Engineer: This site mixes greasy and aromatic side chains with charges of both signs, spread over helices and strands. A binder has to cover the nonpolar surface without leaving those charges cut off from water and unpaired. The target is a polymerase beta nucleotidyltransferase domain-containing protein from Acetomicrobium.

The target sequence is: MDRREELRKTAERCVWVLKDKYKVKKVFLIGSLVTGFIHERSDIDLVVEGLSSDLYIKALTDLWDLLPAGVELNLIPYEDAFESLKEETLKEGELIYG

The starting antibody Fv is: VH: EVQLVESGGGLVQPGGSLRLSCAASGFTFSKYIMNWVRQAPGKGLEWVGQINPLKKYPTTHYAESVKGRFTISRDDSKNSLYLQMNSLKTEDTAVYYCARLRAPDLSFDYWGQGTTVTVSS VL: DIVMTQTPLSLSVTPGQPASISCKSSQSLLDDKGKTLLNWVLQKPGQSPQRLIYEASKRSSGVPDRFSGSGSGTDFTLKISRVEAEDVGVYYCMQTLQLPTFGQGTKLEIK

Analyst: Every structure and outcome here is a computed prediction, plausible but not verified by measurement. H: and L: mark the binder's heavy and light chains, and residues without a prefix belong to the target. Numbering is sequential along each chain, not an antibody scheme.

Engineer: The first trial is H:L106D, in CDR-H3, where the leucine lies against Lys58 and Thr61. Is this variant predicted to be a stronger binder?

Analyst: No, a weaker one, so the start remains the incumbent, our best design so far. The variant has no reliable pose to read contacts from. Aspartate might pair with a lysine, but it probably cannot replace leucine's nonpolar packing.

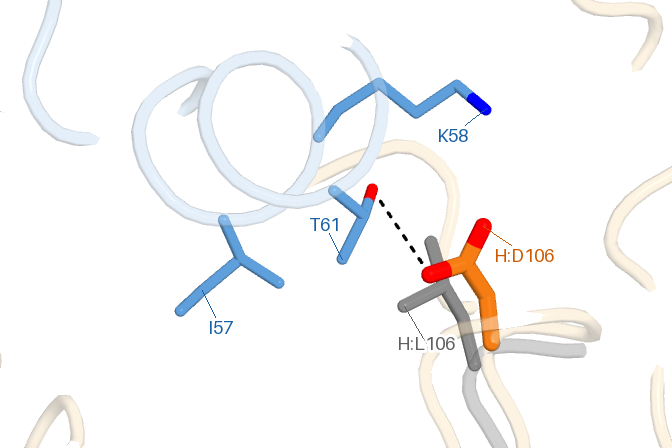
H:L106D beside Ile57, Lys58 and Thr61, with the old side chain gray, the new one orange and target residues blue. These views use one predicted model apiece and draw its polar contacts as dashes; the description keeps to bonds found in a majority of the models.

Engineer: In CDR-H2, H:Tyr57 rests on Asn74, Ile76 and Leu85. Does H:Y57S make a better or a worse binder in the model?

Analyst: A worse binder, and its placement is uncertain. Serine is likely too small to cover the hydrophobic patch under the ring.

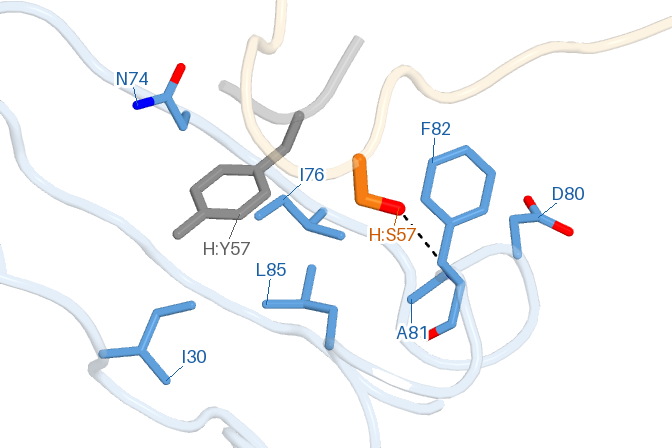
H:Y57S with nearby target residues, including Asn74, Ile76 and Leu85.

Engineer: L:Asp31, in CDR-L1, sits against Lys58 and forms a salt bridge with it. Is the target expected to be bound less tightly after L:D31N?

Analyst: Yes, less tightly. The new contacts are unresolved, but asparagine keeps roughly the same shape while dropping the charge, which suggests that the charge matters.

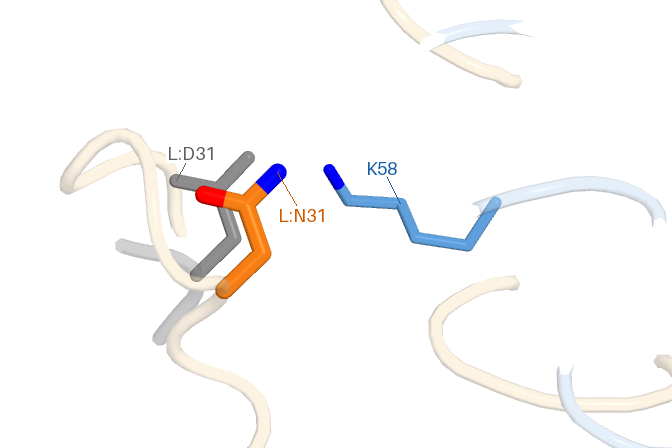
L:D31N near Lys58, with the variant laid onto the incumbent's pose.

Engineer: The next trial pairs H:L106Y with L:D32K. The leucine touches Lys58 and Thr61, while the CDR-L1 aspartate bridges to Lys21 and lies near the like charge of Asp62. Is this a stronger predicted binder?

Analyst: No, a weaker one, without a dependable pose. Tyrosine may crowd the helix, or the new lysine may repel Lys21. The trial cannot separate the two.

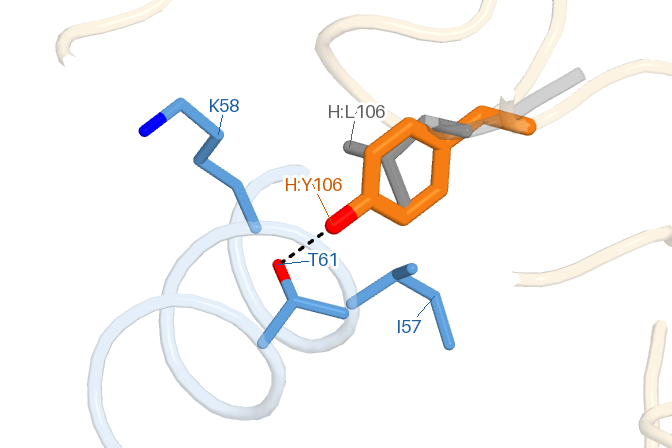
H:L106Y beside Ile57, Lys58 and Thr61.

Engineer: Take H:L101F, L:L37K and L:L97T together. L:Leu37 in CDR-L1 leans on Lys58. H:Leu101 in CDR-H3 only grazes Ile57, as L:Leu97 in CDR-L3 does Asp54, Leu55 and Lys58. Is the modelled binder better or worse?

Analyst: Worse, and it cannot be placed with confidence. Putting a lysine beside Lys58 is a plausible cost, though either of the other mutations could contribute.

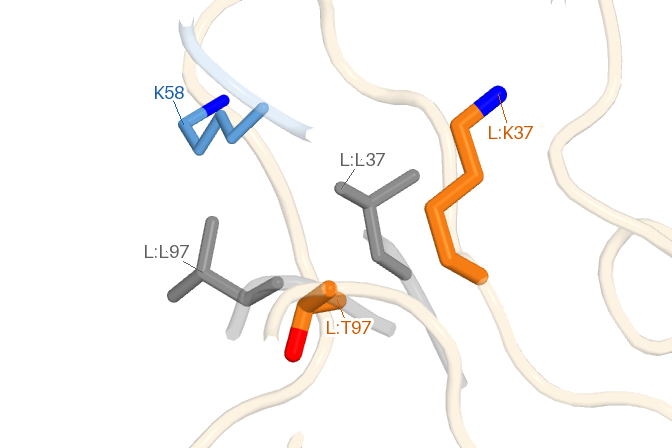
L:L97T and L:L37K around Lys58.

Engineer: H:Asn52, in CDR-H2, hydrogen-bonds to Tyr56. Should we expect a looser hold on the target after H:N52L?

Analyst: Yes, looser, with the geometry uncertain. Leucine's side chain cannot make that bond, and its nonpolar bulk may also fit poorly here.

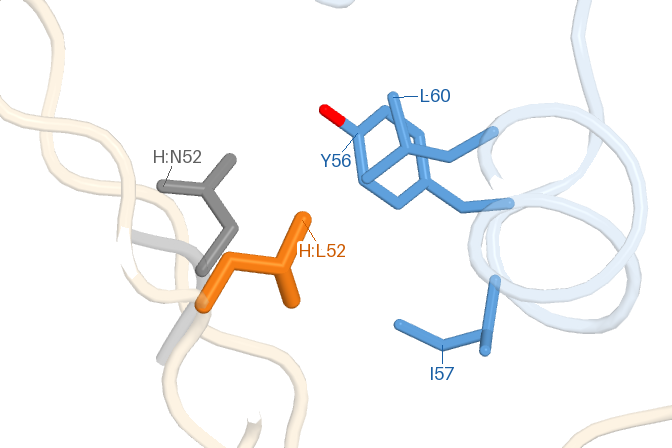
H:N52L beside Tyr56, Ile57 and Leu60.

Engineer: L:D31Y replaces the aspartate paired with Lys58 by an aromatic ring. Is that variant computed to bind more strongly?

Analyst: No, more weakly. No trustworthy pose emerges, but the result matches the asparagine trial: a neutral side chain seems a poor substitute for an acid facing Lys58.

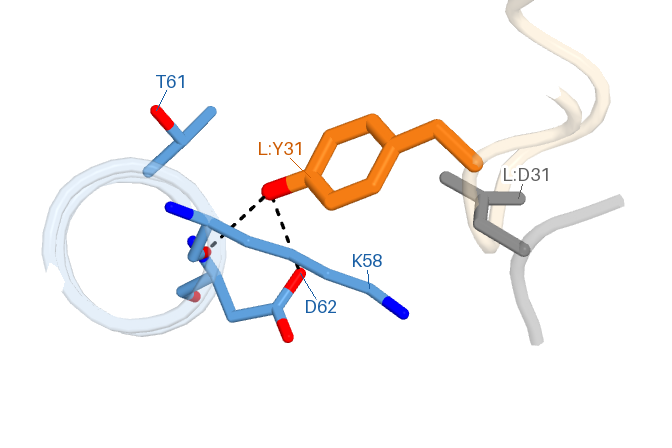
L:D31Y near Lys58, Thr61 and Asp62.

Engineer: Now H:K31Y, H:N52L and L:Q98N come together. The CDR-H1 lysine forms a salt bridge with Glu72, the asparagine bonds to Tyr56, and the CDR-L3 glutamine lies on Asp54 and Leu55. Is the prediction a better or a worse binder?

Analyst: A worse binder, so the start is still the incumbent. The contacts are again unclear. H:N52L is unfavorable by itself, so this says little about the other two mutations.

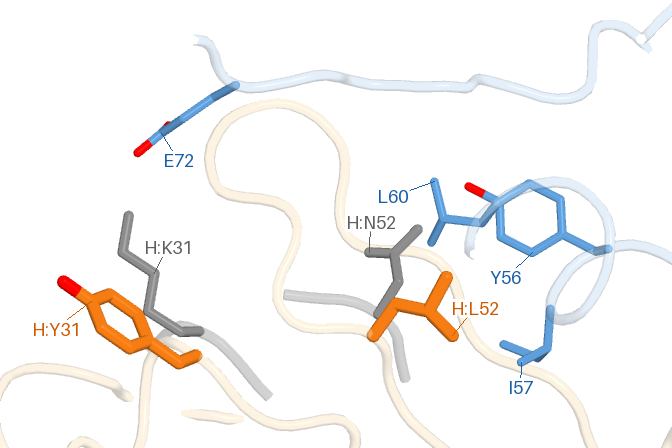
H:N52L and H:K31Y with Tyr56, Ile57, Leu60 and Glu72.

Engineer: L:Q98R changes only that glutamine over Asp54 and Leu55. Does the model have the target bound less tightly?

Analyst: No, far more tightly, and this variant becomes the incumbent. Arginine keeps both contacts and adds a salt bridge to Asp54. Its long stem can pack while its charged tip meets the acid, which likely explains the gain. Elsewhere, H:Asn52 settles against Tyr56 and framework residue H:His61 hydrogen-bonds to the Ser53 backbone, while H:Thr59 loses its bond to Tyr56.

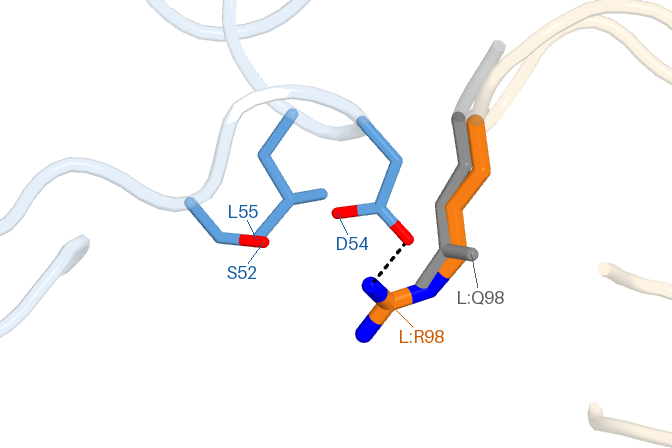
L:Q98R beside Ser52, Asp54 and Leu55.

Engineer: On that background come H:L54Q and H:Y57F, both in CDR-H2. The leucine touches Asn74, and the tyrosine covers Asn74, Ile76 and Leu85. Is predicted binding stronger?

Analyst: Yes, stronger, and both mutations carry forward. H:Gln54 lies against Asn74 and Leu75 and hydrogen-bonds to Tyr56 and the Leu75 backbone. H:Phe57 keeps Ile76 and Leu85 but leaves Asn74, and H:Lys56 loses a salt bridge to Asp43. An amide suits a strand's exposed backbone, so the new bonds are a plausible cause, but neither mutation is tested alone.

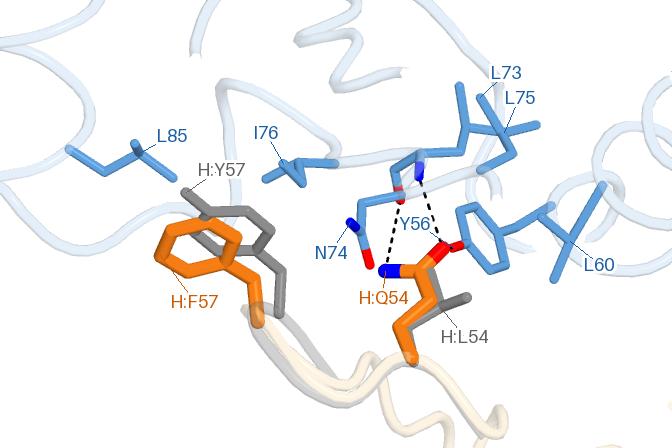
H:L54Q and H:Y57F among target residues including Tyr56, Asn74, Leu75, Ile76 and Leu85.

Engineer: L:Lys33, in CDR-L1, forms salt bridges with Asp62 and Asp65. Does L:K33L leave the modelled binder better or worse?

Analyst: Far worse, so the lysine stays. Leucine only brushes Lys21 and Asp62. The close approach of L:Asp32 to Asp62 disappears too, but that relief apparently counts for little against losing both bridges.

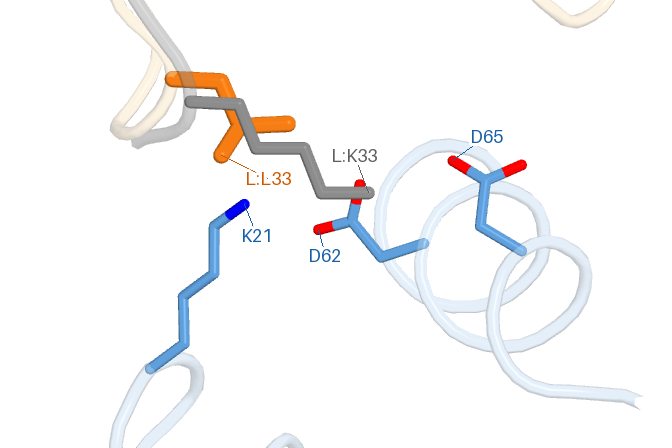
L:K33L near Lys21, Asp62 and Asp65.

Engineer: Consider H:I33V, H:T59Y and L:D31S. The CDR-H1 isoleucine contacts Ile57 and Trp64, the CDR-H2 threonine rests on Tyr56, and the aspartate pairs with Lys58. Is the target predicted to be held less tightly?

Analyst: Yes, far less tightly, and none is kept. H:Tyr59 stays on Tyr56, reaches Pro77 and hydrogen-bonds to Asp80. However, H:Val33 falls short of Trp64, L:Ser31 hardly meets Lys58, and L:Leu99 loses its backbone hydrogen bond with Asp54. The lost salt bridge fits the other trials at L:Asp31, but the blame cannot be apportioned.

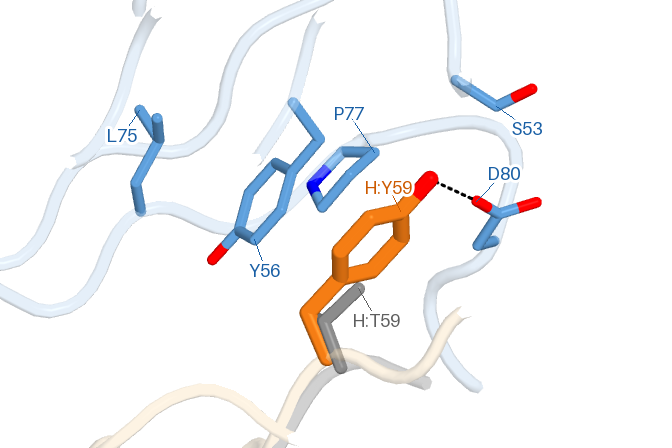
H:T59Y with Ser53, Tyr56, Leu75, Pro77 and Asp80.

Engineer: L:R98V replaces the arginine that covers Asp54 and Leu55 and bridges to the acid. Is this variant a stronger binder in the model?

Analyst: No, a weaker one, so arginine stays. Valine still touches Asp54 but gives up Leu55 and the salt bridge. Both reach and charge appear useful here.

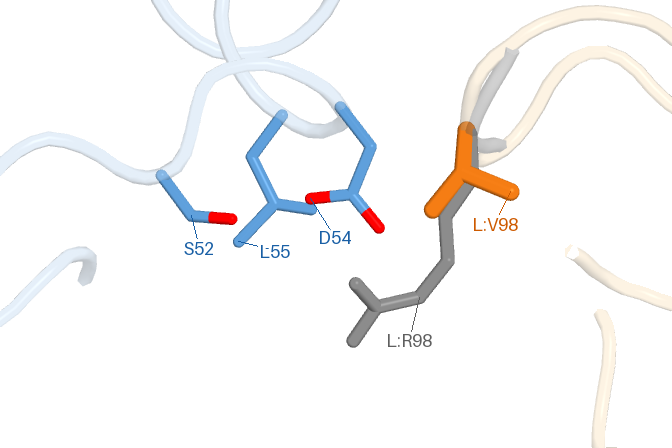
L:R98V beside Ser52, Asp54 and Leu55.

Engineer: Another trial combines H:N52T, H:F57Y and L:L37F. The asparagine touches and bonds to Tyr56, the phenylalanine covers Ile76 and Leu85, and the leucine lies on Lys58. Is the expected result a better or a worse binder?

Analyst: A better binder, and the new incumbent. H:Thr52 trades Tyr56 for Leu60, the restored H:Tyr57 regains Asn74, and L:Phe37 stays against Lys58. H:Thr59 recovers its hydrogen bond to Tyr56, H:Gln54 shifts its packing from Leu75 to Leu60, and H:His61 loses its bond to Ser53. L:Asp31 now sits near Asp62 in place of L:Asp32.

The asparagine's bond thus seems dispensable in this setting, and compact threonine may fit where leucine does not. Improved packing could explain the gain, but no single mutation can take the credit.

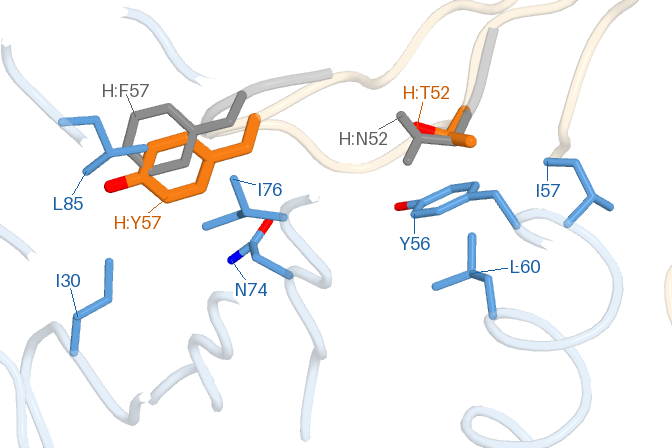
H:F57Y and H:N52T among target residues including Tyr56, Leu60, Asn74, Ile76 and Leu85.

Engineer: In this incumbent, H:Lys56 in CDR-H2 bridges to both Asp43 and Asp45, and L:Phe37 rests on Lys58. Is computed binding less tight after H:K56H with L:F37W?

Analyst: Yes, less tight, so neither is kept. Histidine, shorter and mostly neutral, only skims Asp43 and Asn74. Tryptophan keeps the Lys58 contact, and L:Asp31 is no longer close to Asp62. The lost salt bridges are the likelier cost, although the larger ring is not cleared.

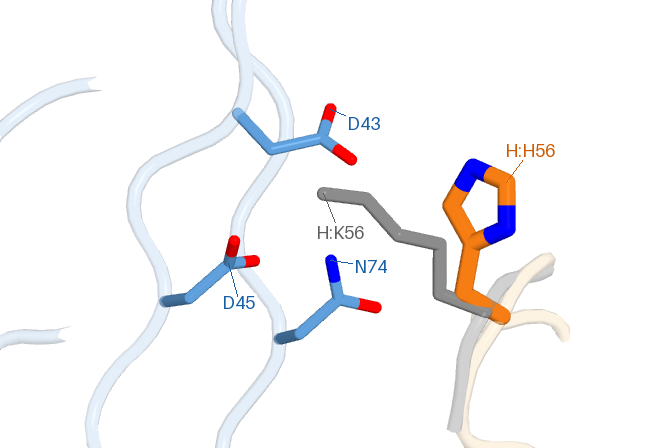
H:K56H near Asp43, Asp45 and Asn74.

Engineer: Which design comes out best overall?

Analyst: The one carrying H:N52T, H:L54Q, L:L37F and L:Q98R, with H:Tyr57 back as it began. It is predicted to bind far better than the start, and its modelled interface is confident.

Its sequence is: VH: EVQLVESGGGLVQPGGSLRLSCAASGFTFSKYIMNWVRQAPGKGLEWVGQITPQKKYPTTHYAESVKGRFTISRDDSKNSLYLQMNSLKTEDTAVYYCARLRAPDLSFDYWGQGTTVTVSS VL: DIVMTQTPLSLSVTPGQPASISCKSSQSLLDDKGKTFLNWVLQKPGQSPQRLIYEASKRSSGVPDRFSGSGSGTDFTLKISRVEAEDVGVYYCMQTLRLPTFGQGTKLEIK

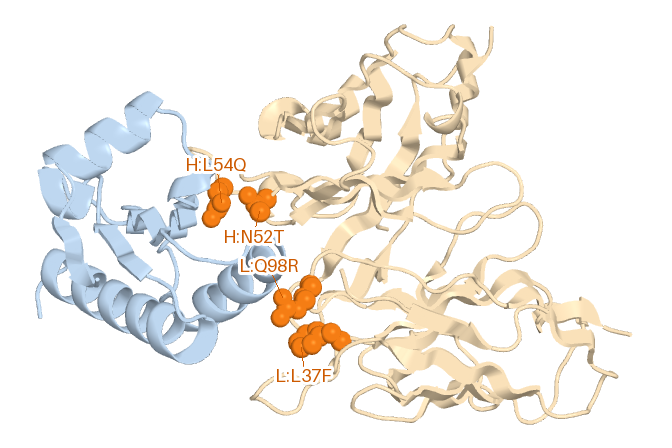
The final complex, with the target pale blue, the binder pale orange and side chains that differ from the start as orange spheres.

Engineer: What does this target want from a binder?

Analyst: The predictions favor matched charges along the helical face: L:Arg98 for Asp54, L:Lys33 near Asp62 and Asp65, and L:Asp31 for Lys58. Single mutations support each of these. H:Lys56 facing Asp43 and Asp45, and L:Asp32 facing Lys21, follow the same pattern, though their evidence comes from combined trials.

They also favor nonpolar cover, with an aromatic ring such as H:Tyr57 over Ile76 and Leu85, and H:Leu106 against Lys58 and Thr61. Less directly, they support H:Ile33 reaching Trp64, L:Phe37 along Lys58, a compact H:Thr52 by Leu60, and H:Gln54 bonding to Tyr56 and the Leu75 backbone.

They argue against neutralizing the paired charges, shrinking the ring at H:Tyr57 to a small polar group, replacing H:Leu106 with an acid, or putting leucine where H:Thr52 sits. In these models an individual hydrogen bond can be traded away, but every trial that replaces a salt-bridging side chain fares worse.